# An antibody Fv against a Bacillales FeS cluster biogenesis domain-containing protein

Target sequence, possibly one domain of the protein: MKITDEAKQLLSNFLNEKGAGGIRLSSVAGCCGPQYNVSVDDPTESDTVQTINGIKVAIDSQIEGTEDITLDIEENQNGANLILTGGSNCC

Starting Fv: VH: QVQLVQSGAEVKKPGASVKVSCKAFGYTSTDKRMHWVRQAPGQGLEWVGWINTDSGETNYAQKFQGRVTMTRDTSISTAYMELSRLRSDDTAVYYCARELRKGTEIGIWGQGTMVTVSS VL: DIQMTQSPSSVSASVGDRVTIACRASESVRYSLNWYQQRPGKAPQLLIYAAIFLFSGVPSRFSGSGSGTDFTLTINSLQPEDFATYYCQQDYNDPYTFGGGTKLEIK

Folding the sequences together gives this model.
């Protein structure tokens, strides 16, 4: 998993304001396989905690395919939002 | 996973009271608040207040102070909202909704209870 | 109380369109802003929490941006099931307050 510098900036601002320690990467069932999700939940016992581009990330050790995922931002006229790229997007 | 199931629809006359129940299934967390939100027909969402289901502490929107009472029975995982001195503009769907995290994010909603106040 | 103002109040769009919905708070709510979808006859459902985080199970075509007083919900590549009413809501201070809603209609 990669985190771009732009996403790092947004996440650092958010985590500092909320007093949160990091983010969590998980998956849920989707119509074409697992859909990845980024949340601010605390790590679980099964998670592997890593620091990626200065952000603590808890990754569920049961999920696969995370090496191709990039957490990035998408800018538009209305601001910047978080996006995940490199995963399945069927639904 | 938490599911919230509310009591059935009520028809009341002006001046009466209504008590709506909200039973939680599939969890036992006591440190998250139960919120109540209403929606008049064709209108937006209006926050009524919350109850801390552990301590029983409540906080009500000013509009409802003196008319609303929120309670809970922890032995059956049920929260209640009672609204008194009903008037026709209290006609609405009343939702209970549970926090995802302590003190934030309303994320789990009951199915709603229609309360109709008519003469 | 913190007033939440949504715009537009309604929008007509076609399947495949990109739609943006704005929400403005009367004072800073930092990141304490949630977005809900409500289909007719149904309870609201959480889409976005803490302004920018997608709730689990929500399609990735939904995204949230902003902080402080100005917030945006974006729907990329609108689908038939996305025609609903959308509400923002702040949970920074009691009383929690909702925007007036934005009805998204099929064109």
């Amino acid at each position: 998993m990669k985190i771009t510098d732009e996403a790092k900036q947004l996440l650092s601002n958010f985590l500092n304001e909320k007093g949160a320690g990091g983010i969590r990467l998980s998956s849920v069932a989707g119509c074409c396989g697992p859909q990845y999700n980024v949340s601010v939940d605390d790590p679980t016992e099964s998670d592997t905690v890593q620091t990626i581009n200065g952000i603590k990330v808890a990754i569920d050790s049961q999920i696969e395919g995370t090496e191709d995922i990039t957490l990035d931002i998408e800018e538009n006229q209305n601001g910047a939002n978080l996006i995940l790229t490199g995963g399945s997007n069927c639904c | 996973q938490v599911q919230l199931v509310q009591s059935g629809a009520e028809v009341k006359k002006p001046g009466a009271s209504v008590k709506v129940s909200c039973k939680a299934f599939g969890y036992t967390s006591t440190d998250k608040r139960m919120h109540w939100v209403r929606q008049a027909p064709g209108q937006g969402l209006e926050w009524v207040g919350w109850i801390n289901t552990d301590s029983g502490e409540t906080n009500y929107a000013q509009k409802f102070q003196g008319r609303v009472t929120m309670t809970r029975d922890t032995s059956i995982s049920t929260a209640y909202m009672e609204l008194s001195r009903l008037r026709s503009d209290d006609t609405a769907v009343y939702y209970c909704a549970r926090e995802l995290r302590k003190g934030t994010e309303i994320g789990i909603w009951g199915q709603g209870t229609m309360v109709t106040v008519s003469s | 109380d913190i007033q939440m103002t949504q715009s537009p109040s309604s929008v007509s769009a076609s399947v495949g369109d990109r739609v943006t919905i704005a929400c403005r708070a009367s004072e800073s709510v930092r990141y304490s802003l949630n977005w809900y979808q409500q289909r007719p006859g149904k309870a609201p459902q959480l889409l976005i929490y803490a302004a920018i985080f997608l709730f689990s199970g929500v399609p990735s075509r939904f995204s949230g941006s902003g902080s402080g007083t100005d917030f945006t919900l974006t729907i990329n590549s609108l689908q038939p099931e996305d025609f609903a009413t959308y509400y923002c809501q702040q949970d920074y201070n009691d009383p929690y307050t909702f925007g007036g809603g934005t009805k998204l209609e099929i064109k």

The site spans a helical face bearing target Leu10, Phe14 and Glu17, a strand and loop from Val38 to Asp41, and the region around Leu82. The light chain makes most of the starting contacts. Light Tyr31 in CDR-L1 and light Ala50, Ile52 and Phe53 in CDR-L2 surround target Phe14, while framework serines meet target Asn81. Salt bridges join heavy Arg101 to target Asp41 and light Arg18 to target Glu74.

Binder residues are labelled heavy or light and numbered sequentially along each chain. Every structure and outcome here comes from computation, with nothing measured in an assay. Each mutant is built on and compared with the parent, the best design so far.

## CDR-L2 and its neighbours

Swapped into the starting design, light Ile52Leu and light Ser56Asn boost predicted binding. Light Leu52 keeps the contacts with target Leu10 and Phe14 but gives up Leu82, while light Asn56 settles against target Val28, which serine only grazed. Moving the branch point at light 52 may improve the hydrophobic fit, although the two effects are not separated here. Both mutations are carried forward.

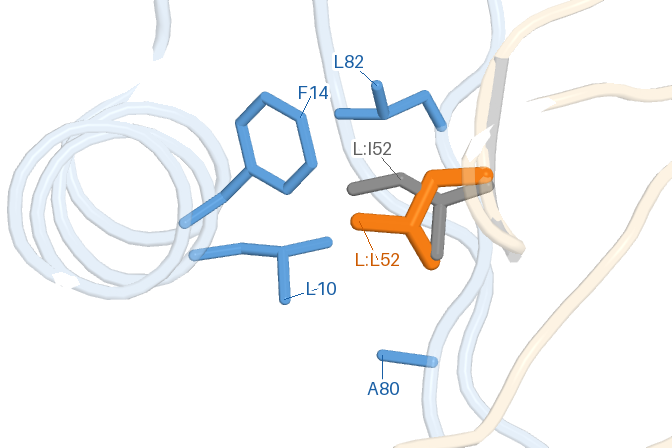
Light Ile52Leu, with the old side chain in gray, the new one in orange, and target Leu10, Phe14, Ala80 and Leu82 in blue. Throughout, dashed lines are the polar contacts of just the one model drawn; the description keeps to bonds found in a majority of the models.

The mutant with light Tyr49Gln and light Phe53Trp is predicted to perform far worse than the parent. In the parent, the framework residue light Tyr49 rests on target Ser39, and light Phe53 sits among target Phe14, Val38, Ser39, Val40 and Leu82. The mutant cannot be placed reliably. Tryptophan may be too large for this mostly nonpolar patch, or glutamine may be a poor substitute for a flat ring.

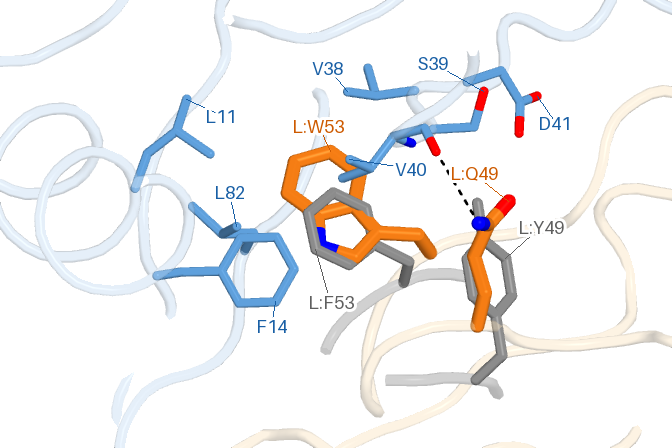
Light Phe53Trp and Tyr49Gln beside target residues including Phe14, Val38, Ser39, Val40 and Leu82.

For heavy Ile106Met with light Tyr31Phe, computed binding is weaker than the parent's. Heavy 106, in CDR-H3, makes no lasting target contact in either form. Light Phe31 still lies against target Phe14 and Glu17, and heavy Arg101 gains packing against target Asp41. The contacts do not explain the decline; the lost hydroxyl could matter beside a glutamate, or the methionine could act indirectly.

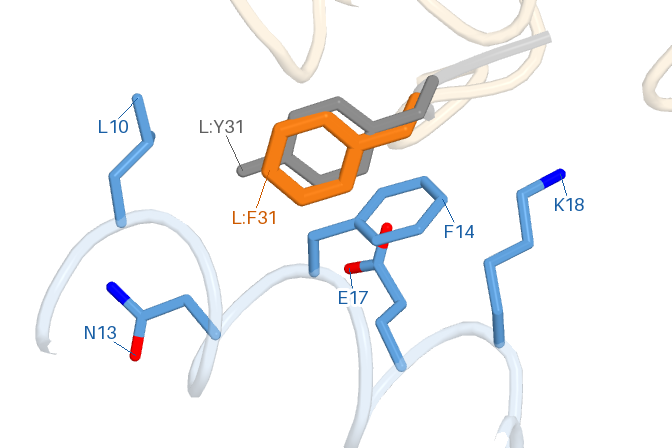
Light Tyr31Phe with target Leu10, Asn13, Phe14, Glu17 and Lys18.

## The CDR-H3 edge and the light-chain tyrosines

If heavy Arg101Thr and light Asn56Ser are made, the Fv is expected to bind about equally well. The salt bridge to target Asp41 disappears, and light Ser56 again only brushes target Val28 and Asn37. Elsewhere, light Ser32 loses a hydrogen bond to target Lys18, while heavy Lys102 forms a salt bridge with target Asp42 that may compensate. The parent is retained.

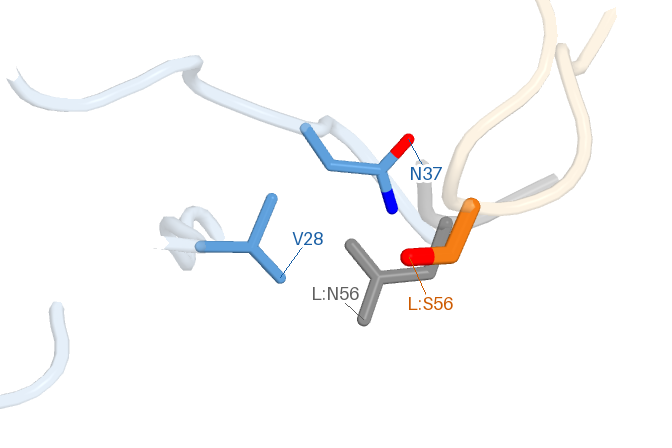
Light Asn56Ser near target Val28 and Asn37.

Once light Tyr49Ile is introduced, the modelled interaction weakens sharply. Tyrosine lies against target Ser39, whereas isoleucine yields no dependable arrangement of the complex. Since it is the only change, the loss traces to this framework position. A short, branched side chain probably cannot reproduce the reach, flat surface and polar tip of tyrosine.

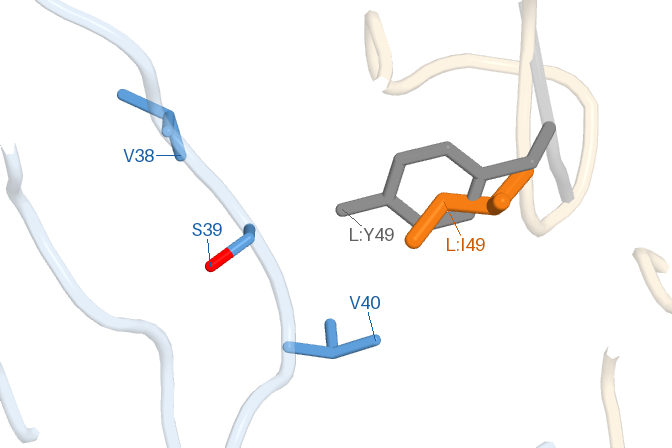
Light Tyr49Ile alongside target Val38, Ser39 and Val40.

Predicted binding strength for light Tyr31Met is far lower than for the parent. The ring that meets target Phe14 and Glu17 is gone, and the Fv's position on the target becomes uncertain. Methionine is hydrophobic but flexible, which suggests that this helical face needs more than general nonpolar contact.

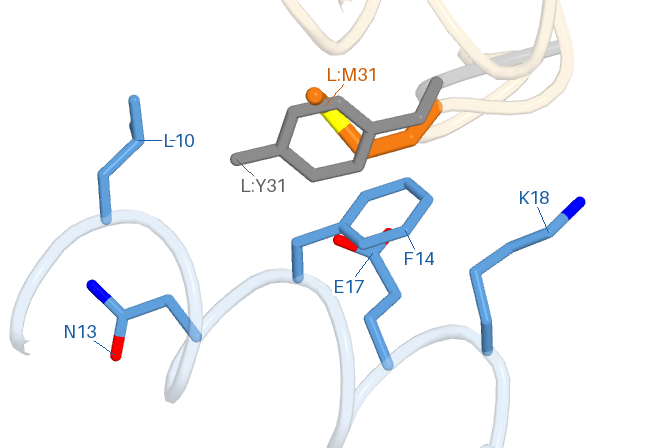
Light Tyr31Met facing target Leu10, Asn13, Phe14, Glu17 and Lys18.

Placed in the parent, heavy Arg101Asn and light Tyr31Lys greatly impair computed binding. They replace the side chains that pair with target Asp41 and cover target Phe14 and Glu17, and no trustworthy complex emerges. Lysine could in principle pair with that glutamate, but it offers the phenylalanine no ring. The methionine result makes light 31 the likelier cause.

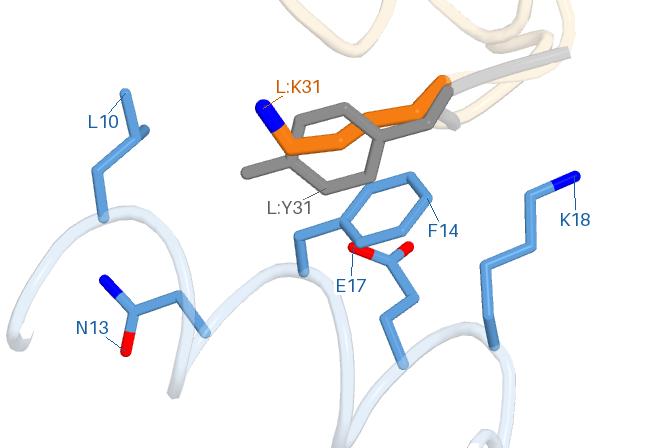
Light Tyr31Lys laid onto the parent's pose, with target residues including Phe14, Glu17 and Lys18.

Heavy Arg101Ser alone performs on par with the parent in the prediction. Serine gives up the salt bridge to target Asp41, and the hydrogen bond from light Ser32 to target Lys18 also goes. New salt bridges link heavy Lys102 to target Asp42 and heavy Glu105 to target Lys18, so CDR-H3 appears able to trade one charge pairing for another. The parent keeps its arginine.

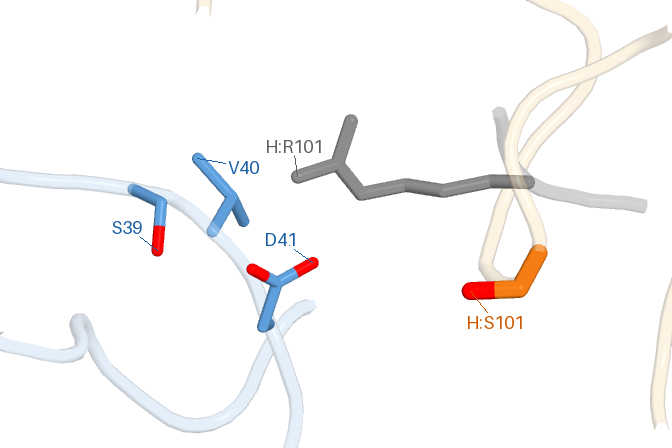
Heavy Arg101Ser next to target Ser39, Val40 and Asp41.

## Around target Phe14 and Glu17

With light Leu52Trp and light Asn56Leu, modelled binding is far weaker than the parent's. The parent's light Leu52 touches target Leu10 and Phe14, and its light Asn56 touches target Val28. The mutant's placement is too uncertain to read new contacts from. Crowding by the large indole is plausible, but the change at light 56 is not tested separately.

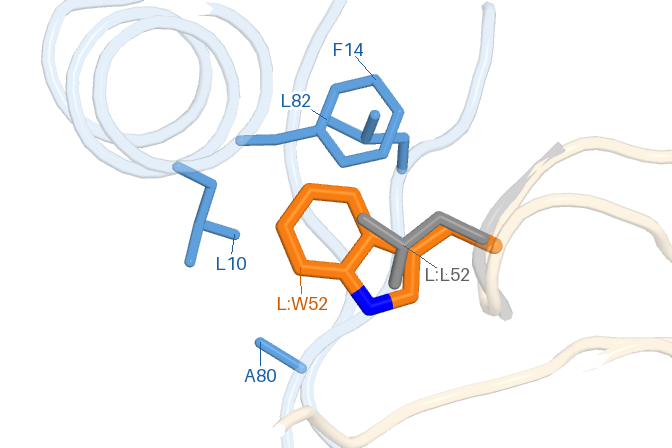
Light Leu52Trp among target Leu10, Phe14, Ala80 and Leu82.

If light Arg30Gly is made, the Fv is predicted to bind better. This CDR-L1 position only skims target Glu17 before and after, so direct contacts do not account for the gain. Glycine may let the backbone adjust beside light Tyr31, or simply remove a long side chain that contributes little. This mutant becomes the parent.

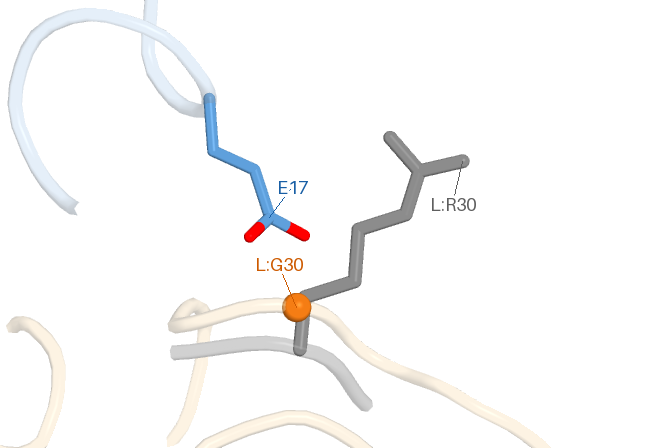
Light Arg30Gly near target Glu17.

Once light Ser32Asp and light Leu52Phe are introduced, the computed interaction weakens greatly. At light 32 in CDR-L1, the hydrogen bond to target Lys18 becomes a salt bridge, and light Phe52 adds target Leu82 to the contacts with Leu10 and Phe14. These apparent gains leave the result unexplained. The cost of stripping water from aspartate, or of fitting a larger ring, may outweigh them.

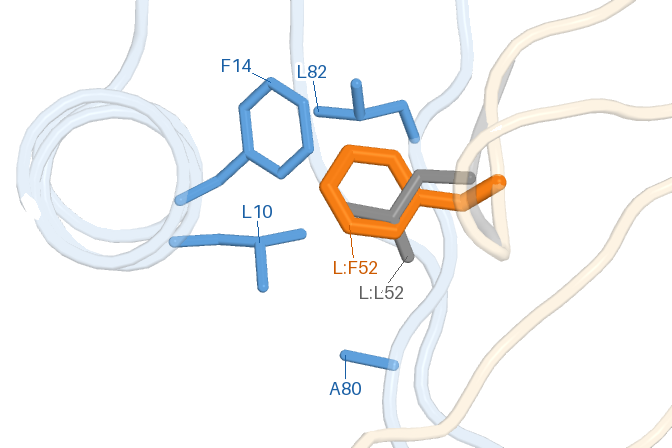
Light Leu52Phe with target Leu10, Phe14, Ala80 and Leu82.

Expected binding strength for heavy Lys102Asn with light Ala50Met is much lower than for the parent. Neither side chain at heavy 102 holds a consistent target contact. Light Met50 touches target Phe14, as alanine does, but the Fv shifts on the target. That movement suggests there is little room at light 50, though the paired mutation leaves the cause open.

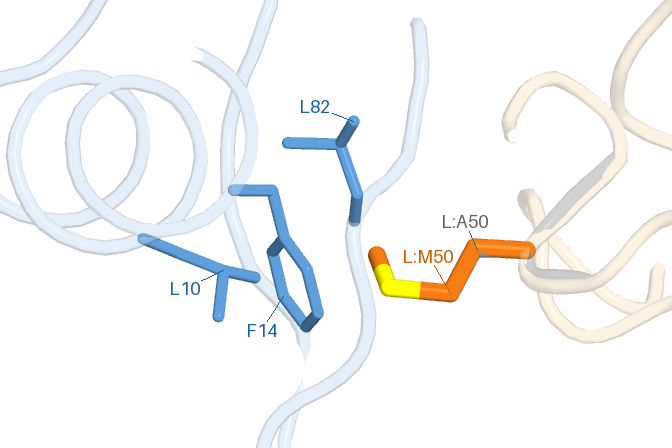
Light Ala50Met with target Leu10, Phe14 and Leu82, the parent laid onto the mutant's pose.

Swapped into the parent, heavy Lys102Glu and light Phe53Asn severely impair predicted binding. Heavy Lys102 has no stable partner in the parent, whereas light Phe53 spans target Phe14, Val38, Ser39, Val40 and Leu82. The mutant finds no convincing binding orientation. A small polar amide probably fills the ring's space poorly, and the glutamate may also be repelled by target Asp41 and Asp42.

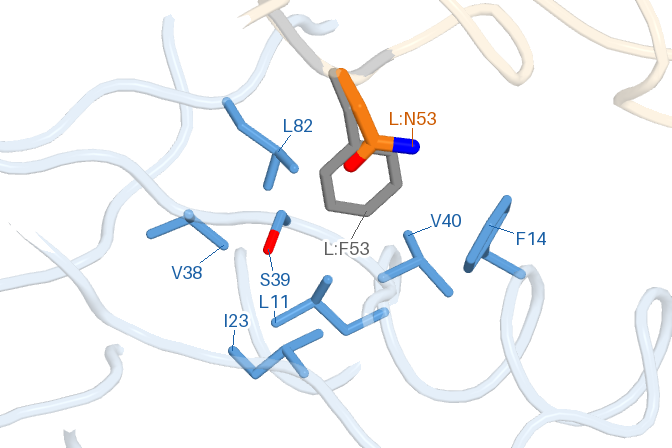
Light Phe53Asn laid onto the parent's pose, with target residues including Phe14, Ile23, Val38, Val40 and Leu82.

## The strand and helix flanks

The mutant with heavy Lys102Arg and light Asn56Met is computed to perform about as well as the parent. Unlike lysine, heavy Arg102 hydrogen-bonds to the backbone of target Val40 and lies against Val40 and Asp41. Light Met56 firms up what are now glancing contacts with target Val28 and Asn37. These additions may be offset by the cost of ordering long side chains. Neither mutation is kept.

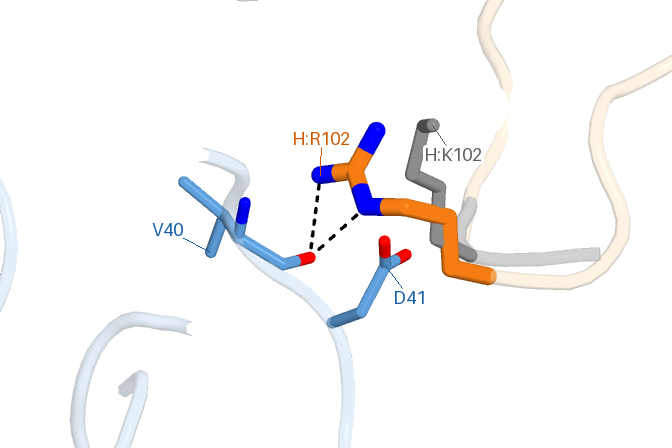
Heavy Lys102Arg beside target Val40 and Asp41.

For light Tyr31Val, predicted binding is far weaker than the parent's. Valine still meets target Phe14 and Glu17, adds Lys18, and gains a backbone hydrogen bond with Glu17. Target Lys18 exchanges its hydrogen bond with light Ser32 for a salt bridge with heavy Glu105, and light Leu52 reaches target Leu82. The contacts alone do not explain the loss, but the other light 31 mutants also point to a need for a broad aromatic surface.

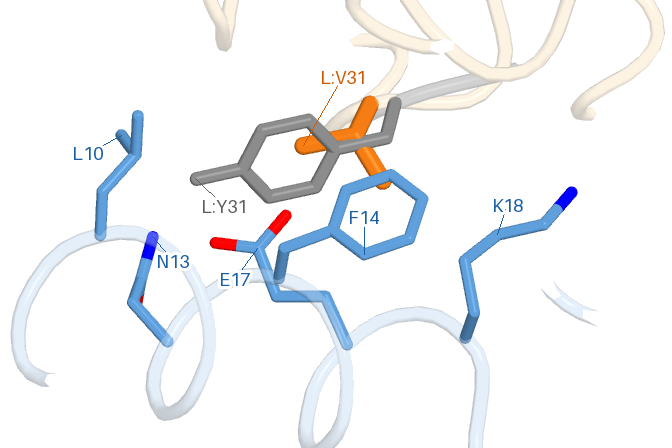
Light Tyr31Val with target Leu10, Asn13, Phe14, Glu17 and Lys18.

If heavy Ile106Pro and light Phe55His are made, the Fv is expected to bind better. Heavy 106 still has no persistent target contact, and light His55 in CDR-L2 just grazes target Asn37, where phenylalanine had no regular partner. So faint a contact explains little. Proline may stiffen CDR-H3, or histidine may better suit a polar edge, but neither can be credited alone. Both enter the parent.

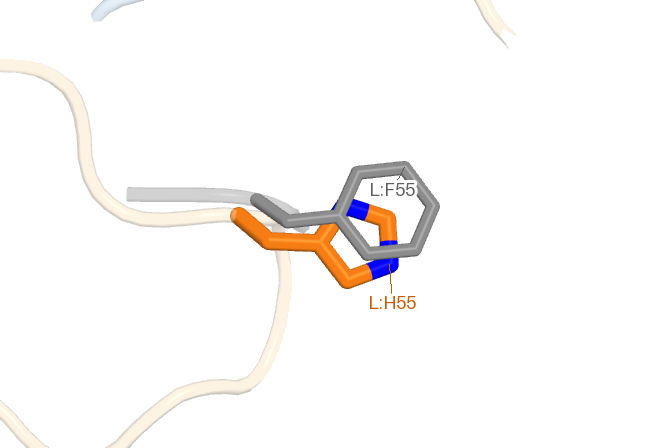
Light Phe55His, with no target residue close enough to be drawn.

Once heavy Arg101Ser and light Tyr49Leu are introduced, the modelled interaction weakens drastically. In this parent, heavy Arg101 pairs with target Asp41, while light Tyr49 rests on target Ser39 and hydrogen-bonds to the Val40 backbone. The mutant gives no reliable complex. Heavy Arg101Ser is tolerated in an earlier parent, so suspicion falls on leucine, which has neither the ring nor the hydroxyl of tyrosine.

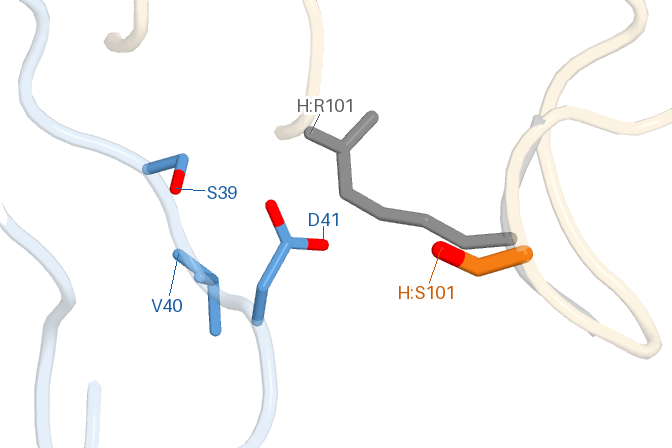
Heavy Arg101Ser laid onto the parent's pose, with target Ser39, Val40 and Asp41.

## The whole interface

The best design carries light Arg30Gly, Ile52Leu, Phe55His and Ser56Asn together with heavy Ile106Pro. It is predicted to bind far better than the starting Fv, with moderate confidence in the modelled interface.

Final Fv: VH: QVQLVQSGAEVKKPGASVKVSCKAFGYTSTDKRMHWVRQAPGQGLEWVGWINTDSGETNYAQKFQGRVTMTRDTSISTAYMELSRLRSDDTAVYYCARELRKGTEPGIWGQGTMVTVSS VL: DIQMTQSPSSVSASVGDRVTIACRASESVGYSLNWYQQRPGKAPQLLIYAALFLHNGVPSRFSGSGSGTDFTLTINSLQPEDFATYYCQQDYNDPYTFGGGTKLEIK

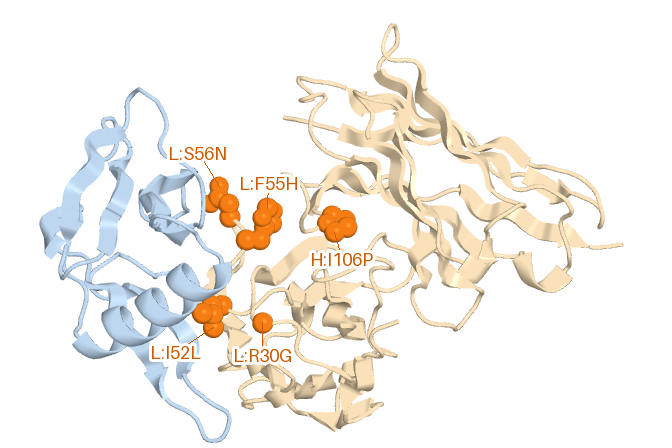
The final complex, with the target in pale blue, the binder in pale orange, and side chains that differ from the start as orange spheres.

The predictions favor an aromatic, closely fitted light-chain surface spanning target Phe14 and the nearby strand. The clearest preferences, both supported by single mutations, are tyrosine at light 31 against target Phe14 and Glu17, and tyrosine at light 49 against target Ser39 and the Val40 backbone. Paired mutations suggest keeping phenylalanine at light 53, a small residue at light 50, a medium aliphatic one at light 52, and serine at light 32 facing target Lys18. Light Ser60, Ser63, Ser65 and Thr72 add framework contacts whose importance is untested.

The edges look more forgiving: the heavy Arg101 salt bridge is replaceable, and extra contacts from heavy 102 and light 56 bring no predicted gain. The models favor glycine at light 30 and the pairing of heavy Pro106 with light His55, all with little direct target contact. They argue against replacing the rings at light 31, 49 and 53, or adding bulk at light 50 and 52, even when the change appears to create new contacts.